Designing a minibinder for a DUF5615 family PIN-like protein

How does a small helical protein grip a surface that is both greasy and charged? This site on a bacterial DUF5615 family PIN-like protein mixes methionine, leucine and aromatic side chains with many acids and an arginine. A binder has to cover the nonpolar parts while leaving the charges with partners or with water. Nothing here was measured in a lab: every structure and outcome is computed.

Target sequence: MKLLLDQNLSFRFLDQLSARFPGSTQTRTAGLDRASDLQVWEYAKQNDLTVVTKDMDFYEIALARGIPPKIVWLRCGNVSNRYLLALLLKEADTIAAFIEEPESICLELP

Starting binder sequence: QEEADEEVQKLFKKLMKKFIKVLKKMKKNGASRKERKRVRRRLFLKLHRKLRKYVRKNGGPGRARRIPDKYPRVFVRVFRRIMRR

Co-folded model of the target and the binder:
């Protein structure tokens, strides 16, 4: 189970997430900092990554094109990086179960 | 479950007809691509809220944070047609 963090999520989260989601990356870390949303989506598909984003556009792409990749959509507004990391760690079991589900396209958090 | 899928299909077909009419009328009346995109995103959020309410009603309270992929091929088709407008 591997995550791709959108550019609006700190790449510094990766160390804290590595115990539960080893092999996770972030758009800047993966060299995608100038890529379009569709390019990021295709990268996630090819590399078996689940996209974690605050952006509605990834959910729109997933609805139009299907899974994989699945989308974790963070609808938490303007919050601190500490809040975002805490949310992801708190919901790690929920995210893991969602990734393994055969029939889900999007998980909305919190 | 098959009855639930039919209910969702009927809801989204009805909403599709509404939303496509709105977007076509906007384009005919000279609305810019940016204006139509803004309305399209608002209509998409309305669809999402309706789908989520339906999932909550039929999947039990507190666990309706997921959008199932199996929700109907009609929804995906409707969504794709709306997003192209």
């Amino acid at each position: 189970m591997k995550l791709l963090l959108d550019q609006n999520l700190s790449f510094r989260f990766l160390d804290q997430l590595s115990a539960r989601f080893p092999g996770s990356t972030q758009t800047r870390t993966a060299g995608l900092d100038r890529a379009s949303d569709l390019q990021v989506w295709e990268y996630a598909k090819q590399n078996d990554l689940t996209v974690v984003t605050k952006d509605m556009d990834f959910y729109e792409i997933a609805l139009a094109r299907g899974i994989p990749p699945k989308i974790v959509w963070l609808r938490c507004g303007n919050v601190s990086n500490r809040y975002l990391l805490a949310l992801l760690l708190k919901e790690a079991d929920t995210i893991a179960a969602f990734i393994e589900e055969p029939e889900s396209i999007c998980l909305e958090l919190p | 479950q098959e009855e639930a899928d039919e209910e969702v299909q009927k809801l989204f077909k009805k909403l599709m007809k509404k939303f496509i009419k709105v977007l076509k009328k906007m384009k005919k009346n000279g609305a810019s691509r940016k204006e139509r995109k803004r309305v399209r995103r608002r209509l998409f959020l309305k669809l999402h809220r309706k789908l989520r309410k339906y999932v909550r009603k039929n999947g039990g309270p507190g666990r309706a944070r997921r959008i199932p992929d199996k929700y109907p091929r009609v929804f995906v088709r409707v969504f794709r047609r709306i997003m192209r407008r």

The 85-residue binder meets the target with its second and third helices. Each step makes one or more changes to the template, the best binder so far, and is compared with it.

Step 1. Does P72->M send predicted binding up, down or nowhere? Result: Up, by a wide margin. The proline, in the binder's third helix, has no lasting contact with the target. Methionine lies against Y59 and L63 on a target helix, and binder D69 gains hydrogen bonds to target Y59 and the I105 backbone. Covering this nonpolar patch probably helps, as may removing a proline from a helix. This variant becomes the template.

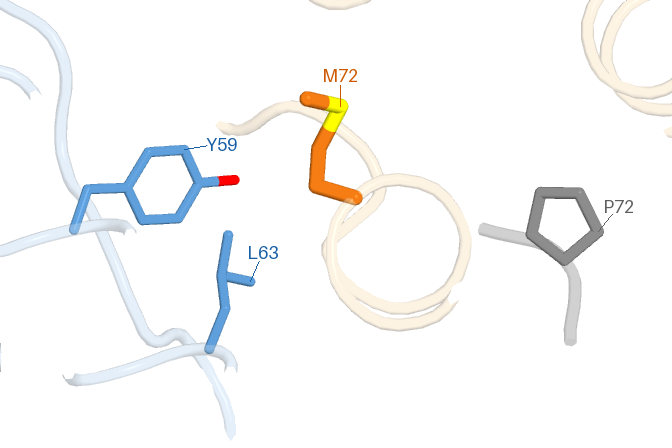
P72->M beside target Y59 and L63, with the old binder overlaid on the new pose, the old side chain gray, the new one orange and target residues blue. Dashes in these pictures mark polar contacts in a single prediction; the text follows the consensus of the predictions, so the two can differ.

Step 2. Does R41->L/D69->E strengthen or weaken the modelled complex? Result: Weakens it greatly. In the second helix, leucine keeps R41's contact with target M56 but cannot replace its salt bridges to D55 and D57. At 69, the longer glutamate bonds to the target's C106 backbone instead of Y59 and I105. Either change could be responsible, and neither is kept.

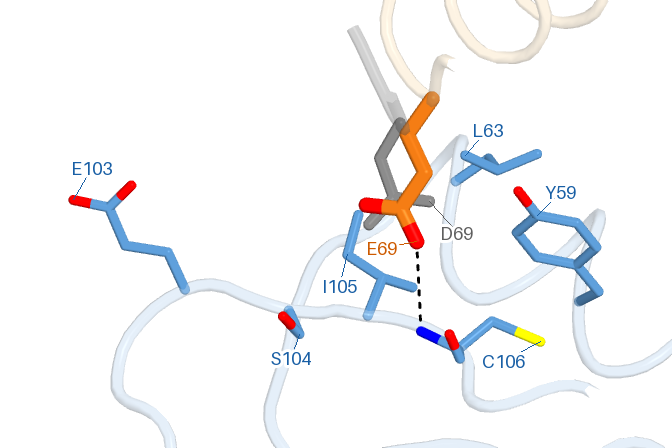
D69->E near target Y59, I105 and C106.

Step 3. Is the R40->Q/M72->Y variant predicted to hold the target more tightly? Result: Seemingly not; its grip loosens. Glutamine reduces a salt bridge from the second helix to target E60 to a hydrogen bond. Tyrosine covers target Y59 and L63, as methionine does. The lost charge or the stiffer ring might explain the drop.

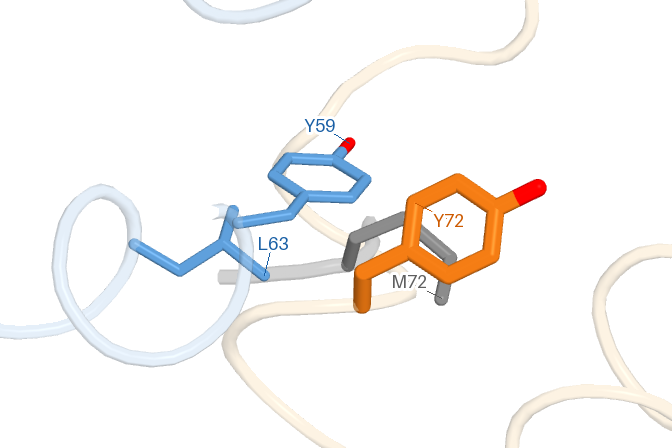
M72->Y beside target Y59 and L63.

Step 4. Up, down or flat: what does R41->Y/D69->G do to predicted binding? Result: Sharply down. Tyrosine touches target M56 but leaves D55 and D57 without their arginine partner. Glycine gives up the aspartate's hydrogen bonds and only grazes target L63 and I105. As in step 2, the effects at 41 and 69 cannot be separated.

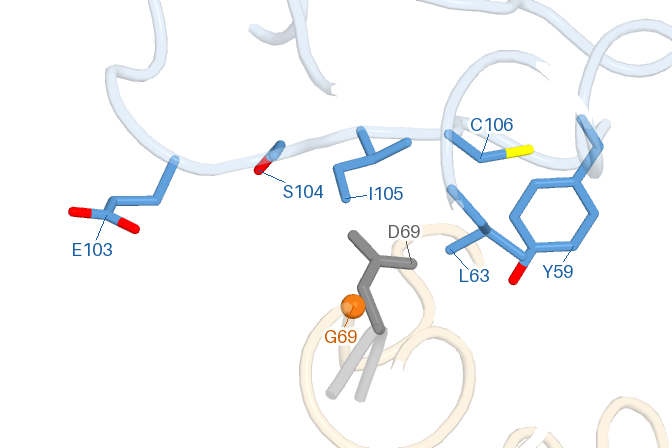
D69->G near target Y59, L63 and I105.

Step 5. Is H48->L/D69->G expected to strengthen or weaken the complex? Result: Weakens it. H48, in the second helix, rests on target W73 and E108 and hydrogen-bonds to R75 and E108. Leucine has no polar group and touches only target Y59. Glycine again drops the bonds at 69, and binder M72 leaves target Y59 and L63, so the cost may be shared.

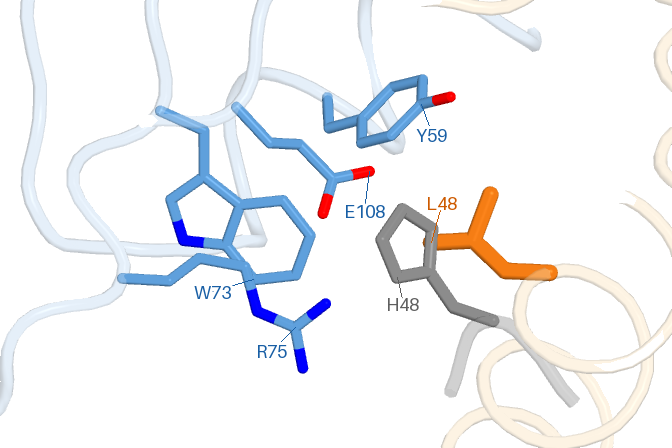
H48->L among target Y59, W73, R75 and E108.

Step 6. Does the F44->N variant hold on more tightly in the prediction? Result: Seemingly not; its grip is far looser. From the second helix, phenylalanine spans target M56, Y59 and L63. Asparagine retains only M56 and adds a hydrogen bond to target E60. That bond is apparently poor payment for uncovering so much greasy surface.

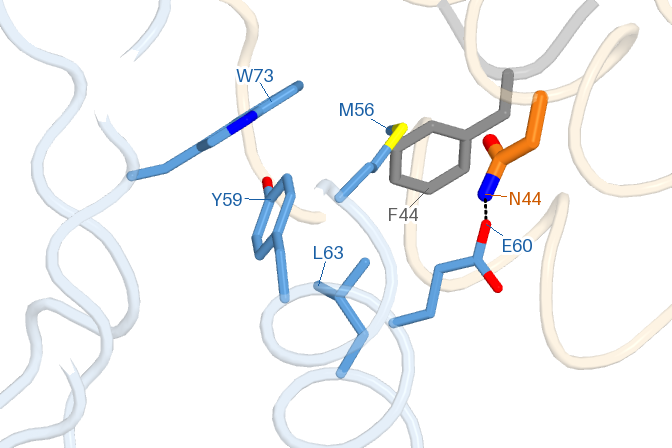
F44->N among target M56, Y59, E60 and L63.

Step 7. Does predicted binding rise, fall or stay flat with R65->K? Result: Flat. The arginine, in the third helix, makes a salt bridge to target E91 and a backbone hydrogen bond with E108. Lysine keeps the charge but finds no stable partner, which suggests those contacts contribute little here. The template stays as it is.

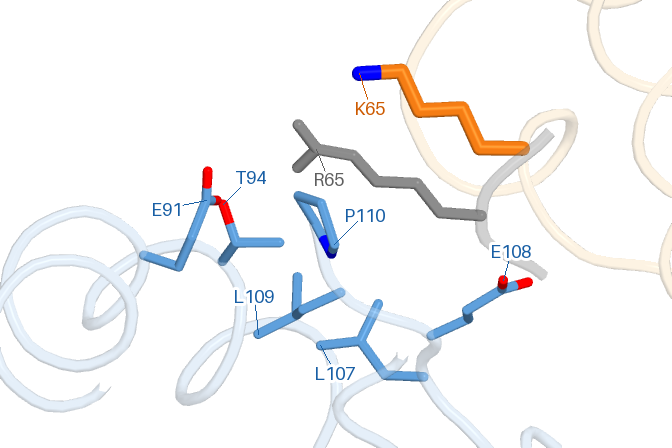
R65->K near target E91, L107 and E108.

Step 8. Does F44->Y make the computed complex stronger or weaker? Result: Weaker. Tyrosine adds only a hydroxyl, yet it loses target Y59 and L63 and keeps just M56. Together with the asparagine result, this suggests that the patch suits a wholly nonpolar ring.

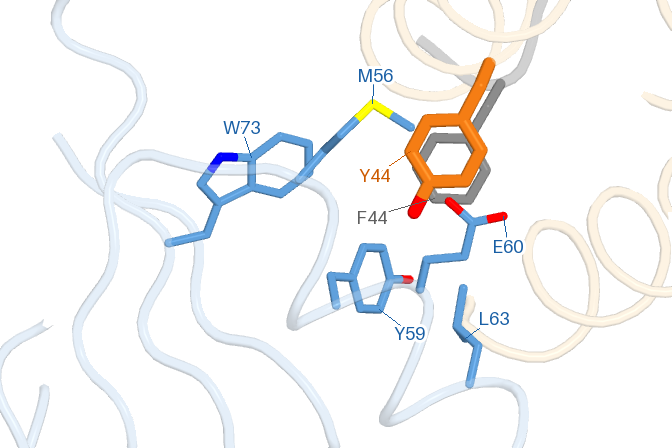
F44->Y among target M56, Y59 and L63.

Step 9. Should we expect a tighter hold from R65->I/V76->Y? Result: Seemingly not; the predicted grip slackens. Isoleucine loses the arginine's contacts. Farther along the third helix, tyrosine meets target A64 where valine met L63, and the binder settles into a different position. Lysine shed the same contacts at 65 without cost, so the bulky ring is a suspect, though the lost charge could also matter.

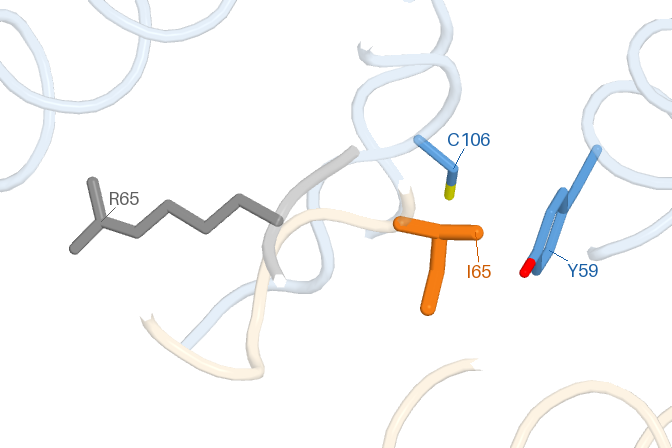
R65->I with target Y59 and C106, the old binder overlaid on the new pose.

Step 10. Up, down or flat: how does H48->Y affect predicted binding? Result: Up. Tyrosine preserves the contacts with the target's strand residues W73 and E108, including the hydrogen bond to E108. It gives up the bond to target R75 but reaches Y59. A larger ring with a polar tip seems to suit this meeting of aromatic and acidic groups. Binder R65 also moves from target E91 to F98 and E101. Y48 joins the template.

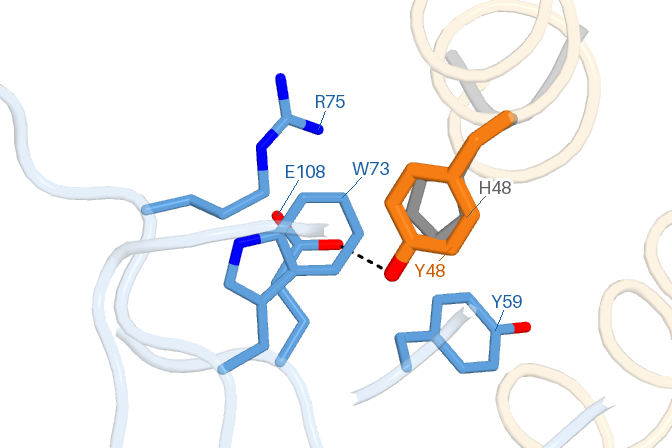
H48->Y among target Y59, W73, R75 and E108.

Step 11. Does K37->R strengthen or weaken the predicted complex? Result: Does neither. Lysine and arginine alike merely brush target D57 from the second helix. Exchanging positive side chains at the rim appears to matter little, and the template keeps its lysine.

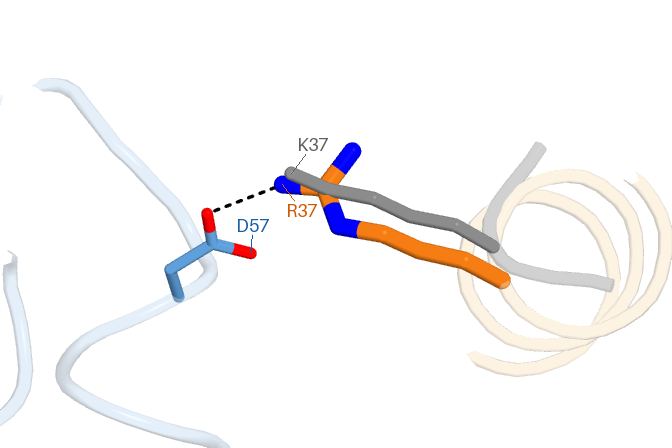
K37->R near target D57.

Step 12. Does the modelled D69->S variant cling more tightly? Result: Seemingly not; its grip loosens a great deal. Aspartate hydrogen-bonds to target Y59 and the I105 backbone, whereas serine bonds to E103 in the target's loop. The binder shifts, and its R40 loses the salt bridge to target E60. In this template, the aspartate appears to help hold the binder in position.

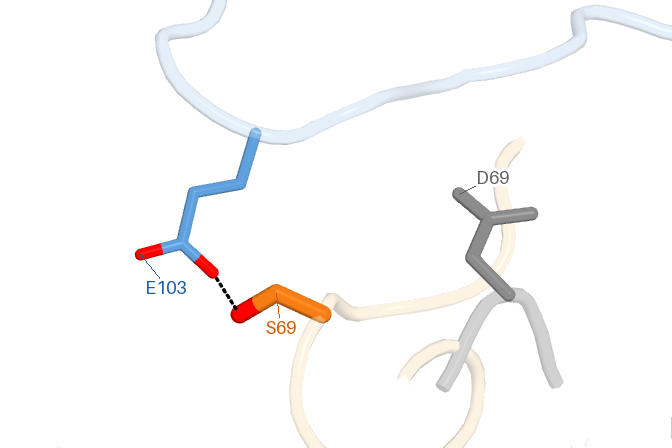
D69->S with target E103, the old binder overlaid on the new pose.

Step 13. Does D69->F/V76->I move predicted binding up, down or not at all? Result: Far down. Phenylalanine lies against target Y59, L63, I105 and C106, but its side chain cannot make the aspartate's hydrogen bonds. Isoleucine loses the valine's contact with target L63. Either loss may matter, and touching more of the target does not make up for them.

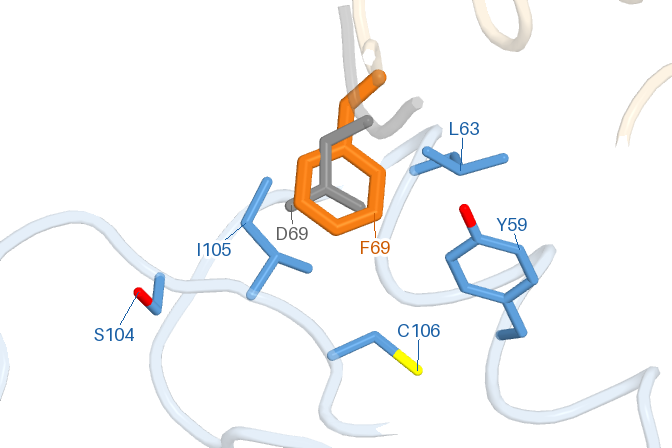
D69->F among target Y59, L63, I105 and C106.

Step 14. Is the complex predicted to strengthen or weaken with D69->M/R80->M? Result: It weakens markedly. Methionine at 69 trades hydrogen bonds for nonpolar contact with target L63 and I105. R80, late in the third helix, hardly reaches target A64, and its replacement makes no lasting contact. Position 69 is the likelier cause, although the changes come together.

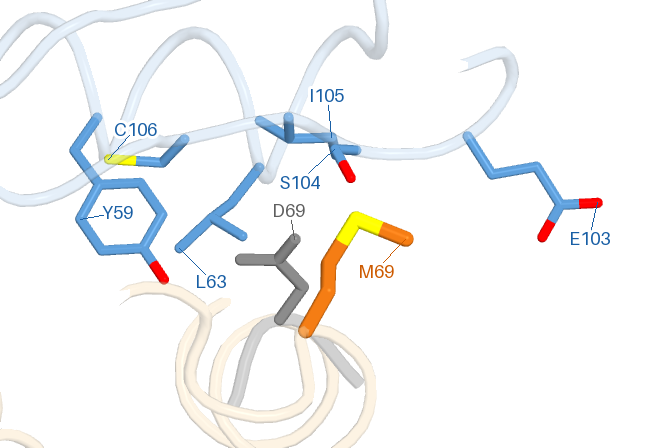
D69->M near target Y59, L63 and I105.

Step 15. Is the K37->R/P68->V variant expected to hold on more tightly? Result: Seemingly yes. R37 has no persistent target contact, and valine in the third helix only skims target Y59, as proline did. Elsewhere, binder R73 gains contact with target L63, and binder V76 with A64. Since K37->R alone was flat, the valine probably matters, perhaps by letting the backbone settle differently. Its own contacts do not explain the gain. Both changes enter the template.

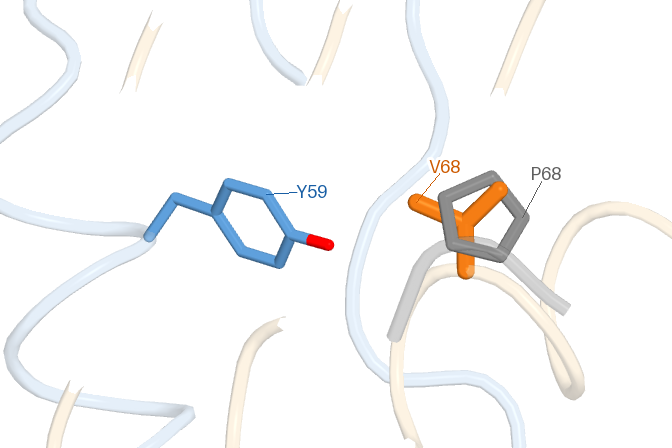
P68->V near target Y59.

Step 16. Up, down or flat: where does R65->F/M72->K take predicted binding? Result: Steeply down. In the template, R65 rests on target F98 and L107 and pairs with E101, while M72 covers target Y59 and L63. The variant cannot be placed reliably on the target, so its contacts are unknown. A charge on that greasy patch is a plausible cause, but the phenylalanine may contribute.

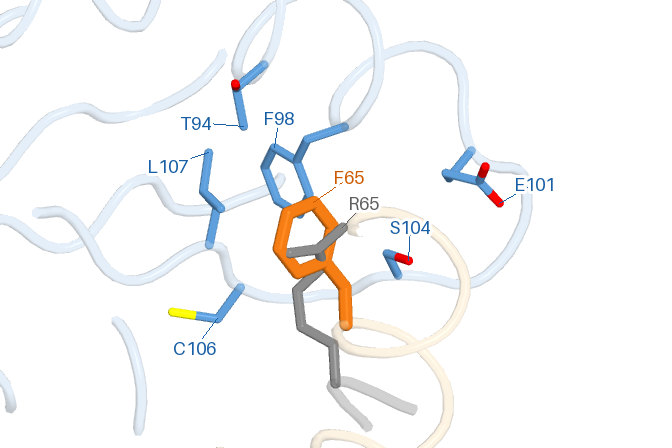
R65->F near target F98, E101 and L107.

Step 17. Does L45->Y/M72->V strengthen or weaken the complex as modelled? Result: Weakens it severely. L45, in the second helix, touches target M56 and W73. Tyrosine keeps W73 and hydrogen-bonds to target R75, but leaves M56. The shorter valine at 72 reaches target L63 and no longer Y59. Both changes give up nonpolar contact, which may account for the fall.

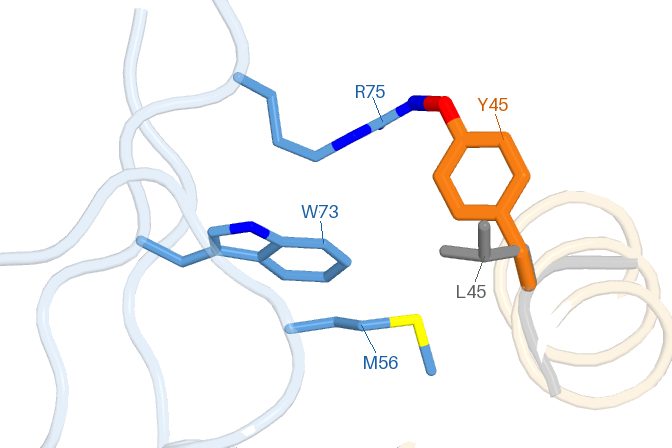
L45->Y among target M56, W73 and R75.

Step 18. Does R77->L give a tighter predicted hold? Result: Seemingly not; the grip stays similar. Neither side chain at this third-helix position engages the target consistently, so there is probably little to gain or lose. The arginine stays.

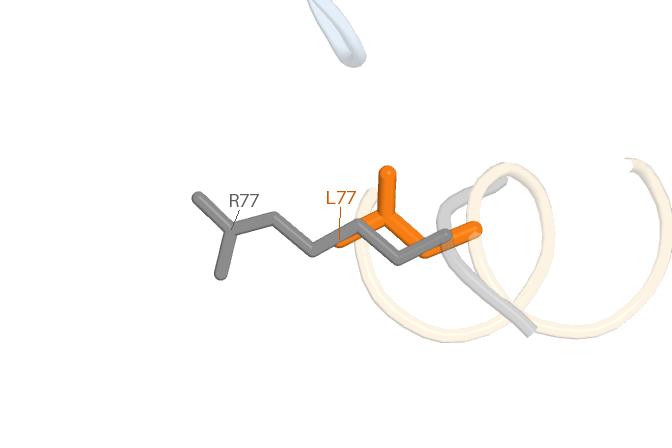
R77->L, with no target residue close enough to be drawn.

Step 19. Does predicted binding go up, down or stay flat with R49->D/D69->S? Result: Up. In the second helix, R49 puts a positive charge beside target R75, and aspartate turns that repulsion into a salt bridge. Serine loses the contacts with target I105 but this time keeps the hydrogen bond to Y59. Given step 12, the charge reversal is the likelier source of the gain. However, it is never tried alone, and the template has since acquired R37 and V68. Both changes are kept.

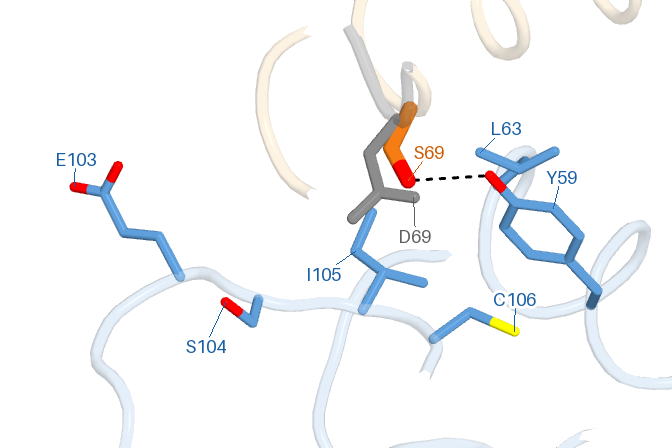
D69->S near target Y59, E103 and I105.

The best design overall carries K37->R/H48->Y/R49->D/P68->V/D69->S/P72->M. It is predicted to bind far better than the starting design, and its interface is modelled with confidence.

Final binder sequence: QEEADEEVQKLFKKLMKKFIKVLKKMKKNGASRKERRRVRRRLFLKLYDKLRKYVRKNGGPGRARRIVSKYMRVFVRVFRRIMRR

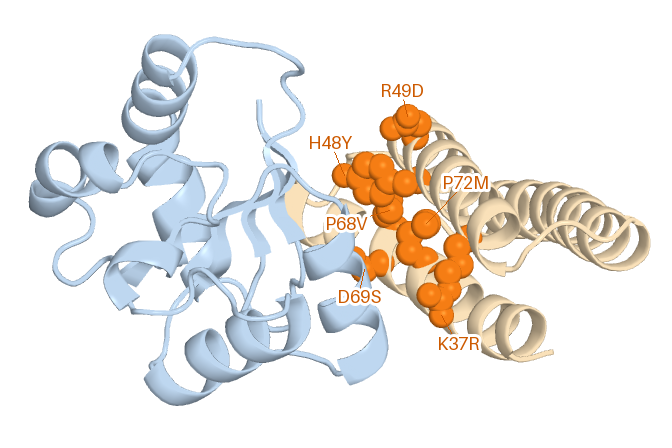
The final complex, with the target pale blue, the binder pale orange and side chains that differ from the start as orange spheres.

So what does this target want? The predictions favor nonpolar cover for its M56, Y59, L63 and W73, supplied by phenylalanine at binder position 44, leucine at 45 and methionine at 72, with a compact valine at 76. At 48 they favor tyrosine, which meets the target's aromatic rings while bonding to E108.

Around that core, the favored design matches charges. Binder R40 faces target E60, R41 faces D55 and D57, R52 faces E108, and D49 answers R75. Binder R65 pairs with target E101, though lysine is tolerated there in an earlier template. Position 69 appears to need a short polar side chain that bonds to target Y59: aspartate, or serine in the right surroundings.

The predictions argue against polar groups at 44 and proline at 72, and probably against proline at 68. With less certainty, because the changes come in pairs, they also discourage neutralizing 40 or 41, placing glycine or a large side chain at 69, and putting a positive charge next to target R75.